The target is a bacterial nuclear transport factor 2 family protein.

Target sequence: MLTSDNLATDLIQHDPEIADGIASLRAALNEAQNGAPRIAHQKLHRVLAEGNFALCMIEGRRDGQHAGLFSLFRLADGKIVEHWTTCTPIPPRNEWKNDNGKF

Starting nanobody, numbered sequentially along the chain: QVQLVESGGGLVQAGGSLRLSCAASGFTENIIYMGWYRQAPGKEREFVAAIFPRVGSTYYADSVKGRFTISRDNAKNTVYLQMNSLKPEDTAVYYCAVIGLDLTYGVSLYNYWGQGTQVTVSS

Predicted structure:
């Protein structure tokens, strides 16, 4: 990690549950709830990139629930400088209306 | 433990070529971005070239387009910068940067830089 310690100015956060700054994002990703990670990344299914943006389609868990996490990162100067995420539950397989899933 | 090691720098005459390598160890298949940056004495660090390995997209600074090529060894977490038609203006310390996702609990997002390799292009 580079030497920036000003967390409020080094990453703009758009997830309302996470404060600005790369340190806050890392803290949220390391947070435990009931003995398990609150946000767990289990598999990176796809990456799309255009210019300085990367969209990552991640299977994981949030608050113990199986979920799809679509995270958009803006990159500048070799750093992550902006972050968006949308998290939606993945229902049990027997409730799916198709065989493709969220990824 | 993640480590980045740049190599391939050196002294070369103008018009010559060098190939830089950036070997990433401790990383998984989840590297999103690898980039090369350079810093000449008294100047700000500047972007040179980048690759998004899972997509294959590449990007170049205008000053190096047509002369430099970034590529990746698909079997390894190693990125190369082939530098052709070198000019004295290309003299700098070249740094490799990596951004990725770690899927293990406790380390989920990483951004690392190498120590740099010196490239000197003489007239």

Every structure and effect described here was computed, with each outcome resting on a prediction of interface quality rather than a measurement.

Trial 1 made the binder swaps Asn30→Leu, Leu103→Asn, Gly106→Asn and Tyr112→His, and was predicted to bind more weakly than its parent, the starting design. Leu30 in CDR1 reached more of the target's strand around Leu44. In CDR3, however, Asn103 traded packing against target His41 and Lys43 for a backbone hydrogen bond with target Ile39, and Asn106 lost glycine's bond to target Asn30. Position 112 made no lasting contact either way. No single swap could be blamed.

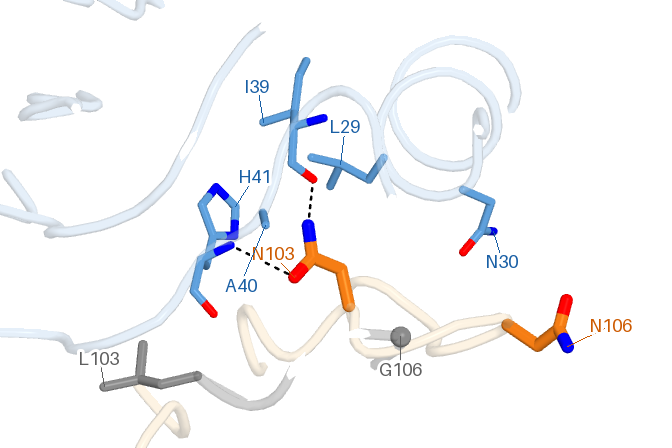
Leu103→Asn and Gly106→Asn near target Asn30, Ile39 and His41, with old side chains gray, new ones orange and target residues blue. Each close-up shows one of several predicted models, with close polar atoms joined by dashes; some don't hold up in repeat predictions, and the text doesn't count them.

Trial 2 tried Leu103→Phe alone, and predicted binding tightened. Leucine had touched the target's His41 and Lys43, whereas phenylalanine covered the strand from His41 through Leu44. A broad, flat ring probably suited this surface, since even polar residues offer nonpolar faces to lie against. This design became the parent.

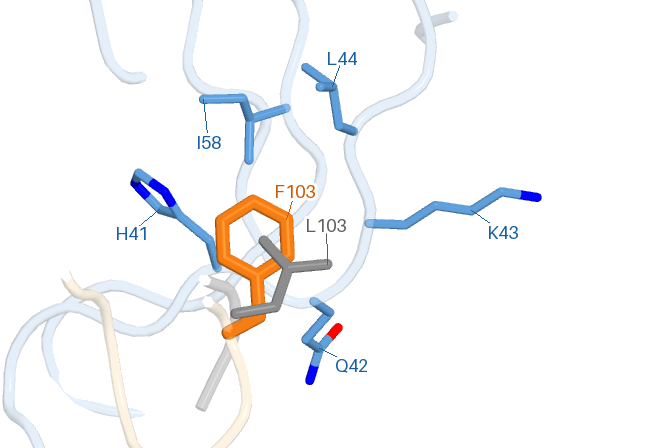
Leu103→Phe beside target His41, Gln42, Lys43 and Leu44.

In trial 3, Tyr105→Asp in CDR3 left predicted binding about the same. Tyrosine had rested against target Pro37, while aspartate only grazed target Asn30. The ring's contact apparently contributed little, and the parent was kept.

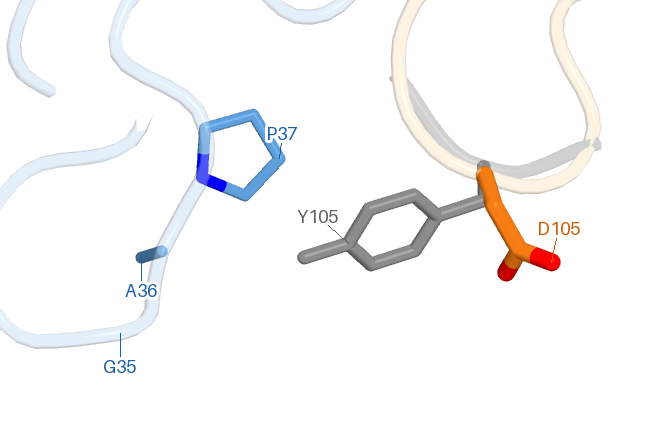
Tyr105→Asp near target Gly35, Ala36 and Pro37.

Trial 4 combined Phe52→Tyr, Gly100→Arg, Phe103→Leu and Val107→Ile, and was predicted to bind far more weakly. Tyr52 in CDR2 gained a hydrogen bond to the backbone of target Gly51, while the binder's Tyr59 lost its own. Ile107 added target Ile39, Arg100 found no stable partner, and Leu103 gave up target Gln42 and Leu44. Undoing trial 2 plausibly hurt, but may not explain the whole drop.

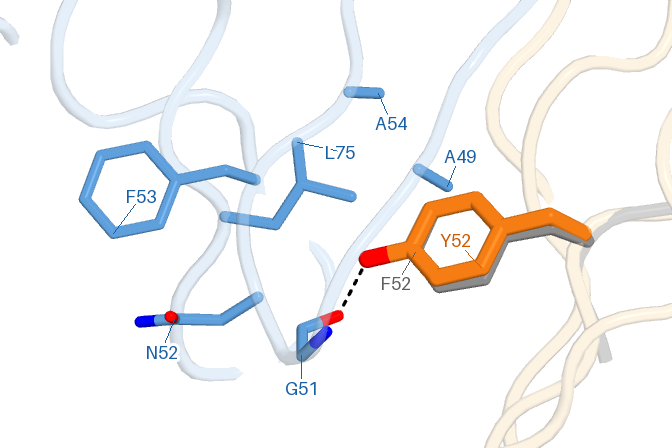
Phe52→Tyr among target Ala49, Gly51, Ala54 and Leu75.

With Arg54→Pro, Leu101→Ile, Tyr105→Phe and Leu109→Ile, trial 5 was predicted to bind far more weakly. In the parent, Arg54 in CDR2 had hydrogen-bonded to the backbone of target Leu44, and Leu109 in CDR3 had nestled among target Leu25, Leu29, Phe73 and Ile80. The variant could not be placed reliably, leaving no new contacts to interpret. Proline cannot make arginine's bond and may have distorted the loop, though its effect was not isolated.

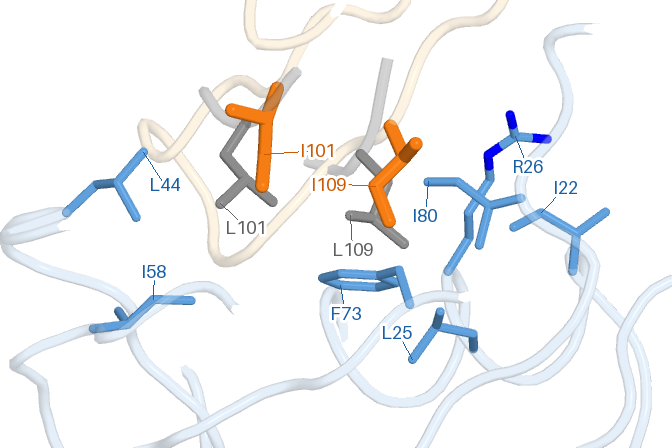
Leu109→Ile and Leu101→Ile with target Leu25, Leu44, Ile58, Phe73 and Ile80.

Tyr33→Thr in CDR1, the only swap in trial 6, weakened predicted binding. Both side chains touched target Leu75. Elsewhere, the binder's Ile32 and Tyr59 gained packing, but Tyr59 lost its hydrogen bond to target Gly51. Short, branched threonine may have covered Leu75 less well, although the contacts did not settle the cause.

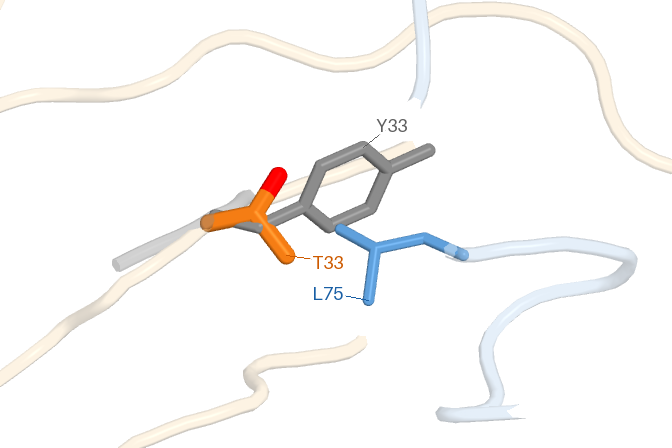
Tyr33→Thr beside target Leu75.

Trial 7 made Phe52→Tyr by itself, and the design was predicted to bind more tightly. The ring stayed against target Ala49, Ala54 and Leu75, and the added hydroxyl bonded to the backbone of Gly51 in a target loop. Adding a polar anchor without sacrificing packing probably explained the gain. The swap was carried forward, a reminder that trial 4's combined result could not speak for each of its parts.

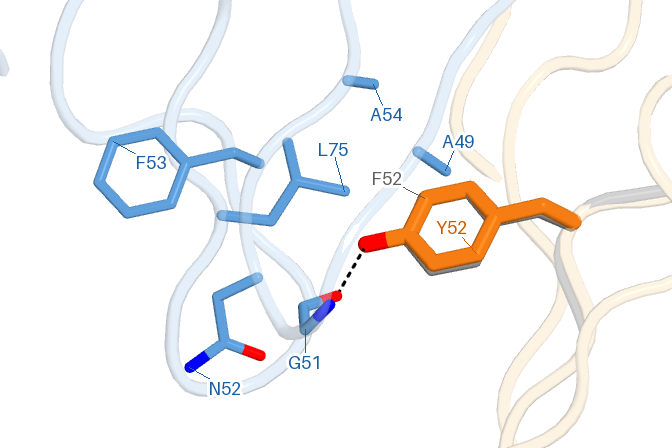
Phe52→Tyr with target Ala49, Gly51, Ala54 and Leu75.

For Val107→Thr in trial 8, predicted binding hardly moved. Valine in CDR3 had only brushed target Asn30. Threonine lay against target Leu29 and His41 and hydrogen-bonded to the histidine's side chain and backbone. Such bonds may only repay the cost of stripping water from polar groups. The parent stayed.

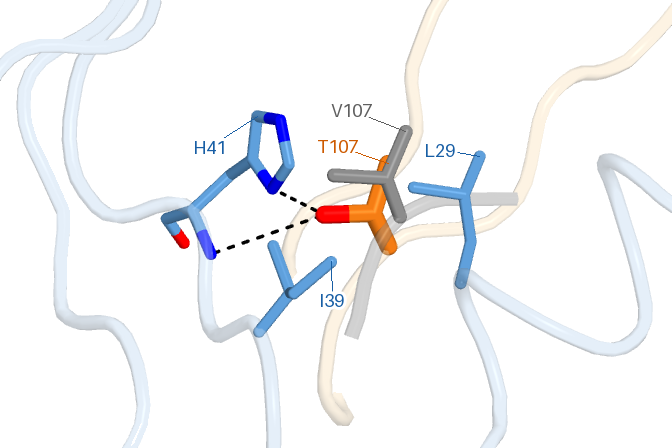
Val107→Thr near target Leu29, Ile39 and His41.

Trial 9, Gly106→Tyr, was predicted to bind about as tightly as the parent. Glycine had no persistent contact in that design, while tyrosine reached target Asn30 and Pro37. As in trial 3, contact near Pro37 seemed to count for little, and the swap was not kept.

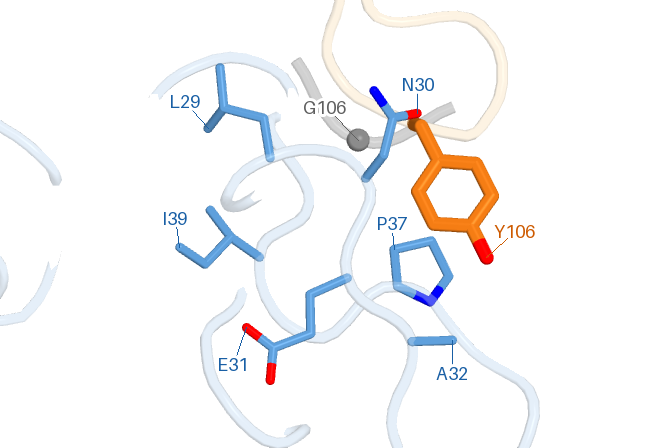
Gly106→Tyr near target Asn30 and Pro37.

Trial 10 brought together Ile32→Val, Tyr52→Ile, Phe103→Leu and Tyr105→Met, and predicted binding was far weaker. No dependable arrangement of the complex emerged. The swaps removed both rings introduced so far, along with Tyr52's hydroxyl, and shortened a CDR1 side chain that had touched target Val47 and Cys56. These losses may have compounded one another.

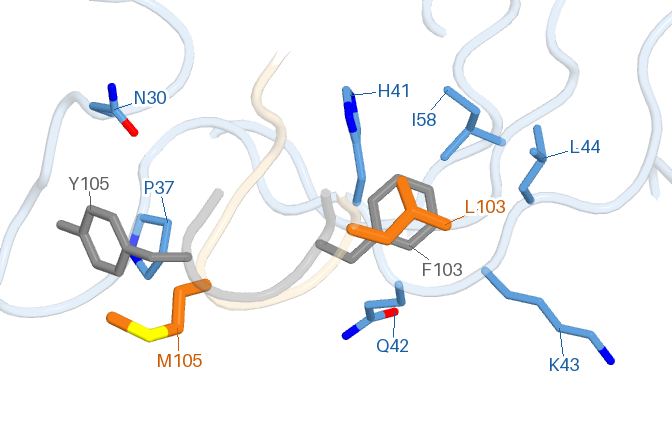
Phe103→Leu and Tyr105→Met with target Pro37 and the strand from His41 to Leu44.

Val55→Ile, Tyr59→His, Ile99→Phe and Phe103→Ile made up trial 11, which was predicted to bind far more weakly. Ile103 no longer reached target Gln42 or Leu44, and His59 lacked tyrosine's hydrogen bond to target Gly51. Ile55 shifted from target Val47 toward Ala49, while Phe99 exchanged target Lys79 for Phe73. The lost coverage at 103 fitted earlier trials, but the other swaps could also have contributed.

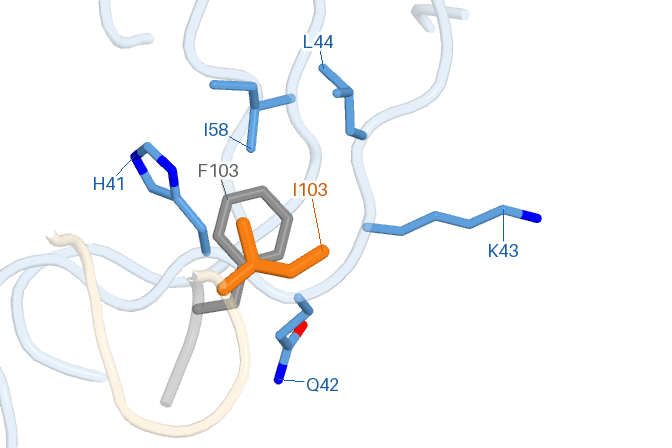
Phe103→Ile beside target His41, Gln42, Lys43 and Leu44.

Trial 12 shortened a CDR3 side chain with Leu109→Val, and predicted binding was essentially unchanged. Valine lost leucine's contacts with target Leu25, Phe73 and Ile80, but its backbone still bonded to Arg26 on the target's helix. That bond may have mattered more than filling the hydrophobic patch. The parent kept its leucine.

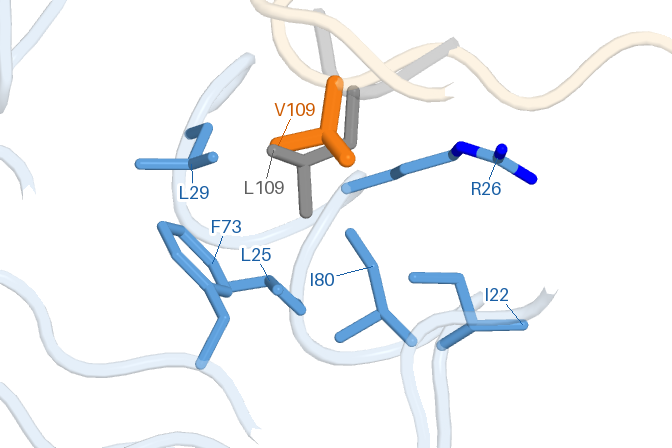
Leu109→Val among target Leu25, Arg26, Phe73 and Ile80.

In trial 13, Ile99→Tyr in CDR3 gave far weaker predicted binding. Isoleucine had fitted against target Leu75, Lys79 and Ile80, but with tyrosine the binder's position became uncertain. A bulky ring with a hydroxyl probably suited this largely nonpolar spot poorly. Phenylalanine had still found a place there in trial 11, though that design also fared badly.

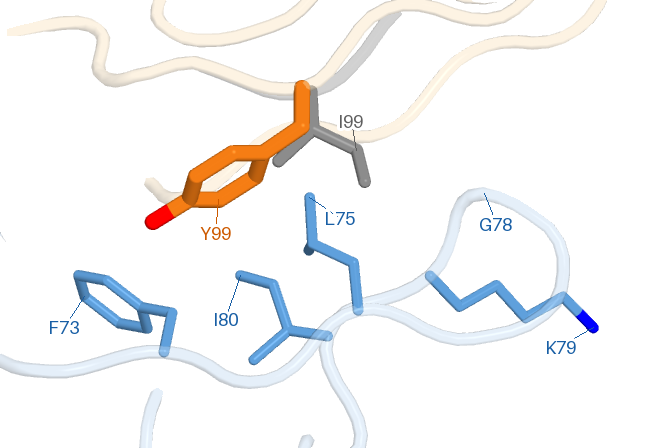
Ile99→Tyr with target Phe73, Leu75, Lys79 and Ile80.

Asn111→Gln, in trial 14, made no appreciable difference to predicted binding. Asparagine in CDR3 had hydrogen-bonded to the backbone of target Gly78. The longer glutamine bonded to the backbone of target Ile80 instead and leaned against Lys79. This looked like an even exchange, and the parent was retained.

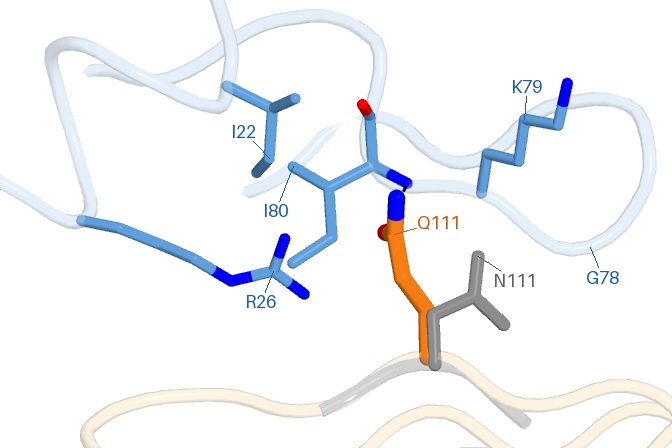
Asn111→Gln near target Gly78, Lys79 and Ile80.

Trial 15 combined Tyr33→Gln, Arg54→Met, Val107→Thr and Asn111→Ser, and was predicted to bind more tightly. Gln33 kept the contact with target Leu75, Ser111 kept the bond to target Gly78, and Thr107 engaged target Leu29 and His41. Met54 gave up arginine's bond to target Leu44 but lay along Leu44, Arg46 and Val47. An uncharged, flexible chain may have been more comfortable beside the positive Arg46.

Elsewhere, the binder's Ile32, Tyr59 and Ile99 gained packing, while Val55 lost its contacts and Tyr59 its bond to target Gly51. Thr107 alone had made little difference and the other swaps were never isolated, so the credit belonged to the set, which passed into the new parent.

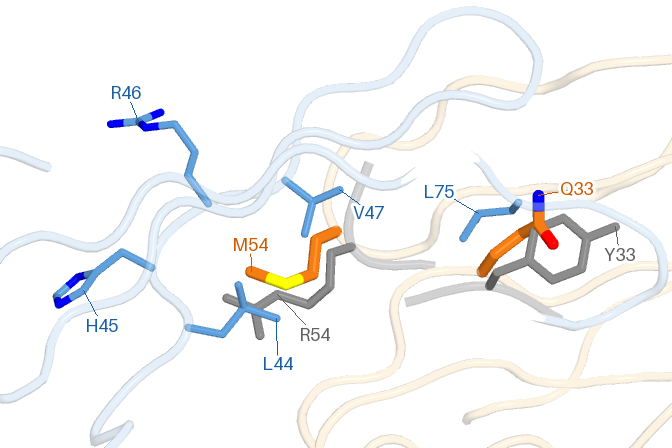
Arg54→Met and Tyr33→Gln with target Leu44, Arg46, Val47 and Leu75.

Trial 16 tested Thr107→Pro, and the design was predicted to bind more weakly. Proline lost the contacts with target Leu29 and His41, including the hydrogen bond, and only skimmed target Asn30. Valine had managed without that bond in an earlier parent, so proline's rigid backbone may have been the problem. Consistent with a shifted CDR3, Leu101 gained contact with target Ile58 as Phe103 lost it.

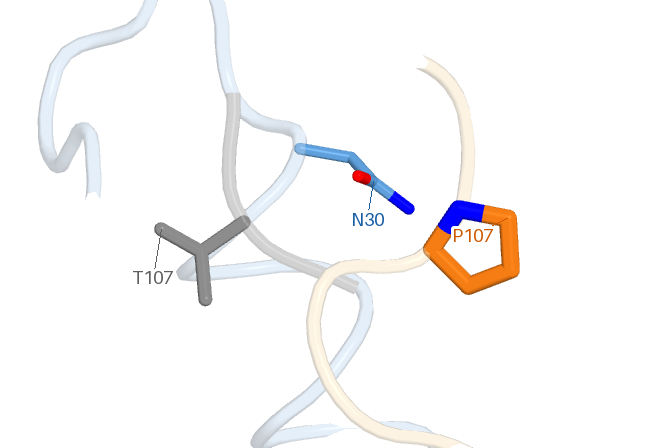
Thr107→Pro near target Asn30, with the old binder laid onto the new pose.

Trial 17 made Tyr52→Phe, Met54→Tyr, Phe103→Leu and Thr107→Ile, and predicted binding became far weaker. Phe52 lost the hydrogen bond to target Gly51, Tyr54 missed target Arg46, and Ile107 left target Leu29 and His41. Leu103 retained only target His41 and Lys43. Reversing the individually helpful swaps at 52 and 103 probably contributed, and the parent stood.

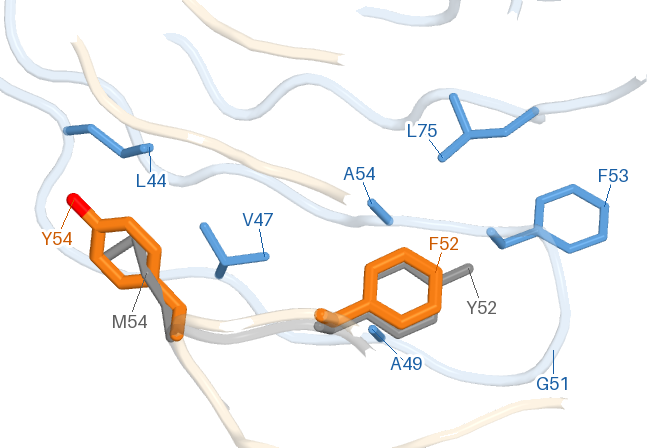
Tyr52→Phe and Met54→Tyr with target Leu44, Val47, Ala49, Gly51 and Leu75.

The best design overall came from trial 15. It carried Gln33, Tyr52, Met54, Phe103, Thr107 and Ser111, had a confidently modelled interface, and was predicted to bind far more tightly than the starting nanobody.

Final sequence: QVQLVESGGGLVQAGGSLRLSCAASGFTENIIQMGWYRQAPGKEREFVAAIYPMVGSTYYADSVKGRFTISRDNAKNTVYLQMNSLKPEDTAVYYCAVIGLDFTYGTSLYSYWGQGTQVTVSS

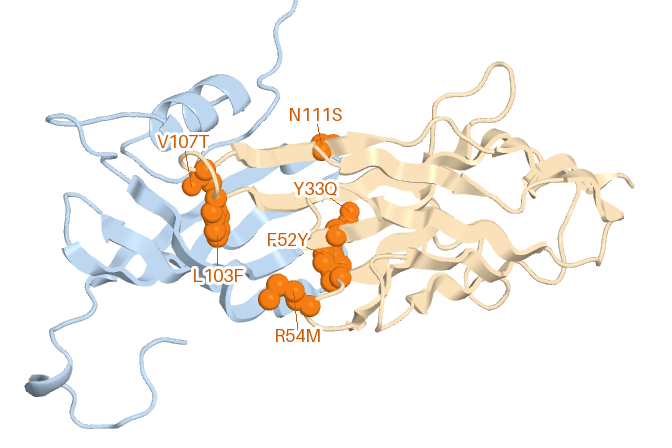
The final complex, with the target pale blue, the binder pale orange and side chains that differ from the start as orange spheres.

For this target, the predictions favored nonpolar coverage of its strands, anchored by hydrogen bonds to its loop backbones. The clearest preferences were a phenylalanine at binder position 103 across target His41 to Leu44, a tyrosine at 52 reaching target Gly51, and a compact hydrophobic residue such as isoleucine at 99 against target Leu75 and Ile80. Gln33, Met54, Thr107 and Ser111 were favored as a group. The binder's framework Tyr37 and Trp113 lay against the target's Asp77–Gly78 loop and its Leu109 backbone bonded to target Arg26, though the need for these contacts went untested.

Positions 105, 106, 109 and 111 tolerated the single swaps tried, so extra contacts there offered no clear gain. The predictions argued against tyrosine at 99, threonine at 33 and proline at 107. They also disfavored every design that replaced Phe103 with a smaller aliphatic side chain.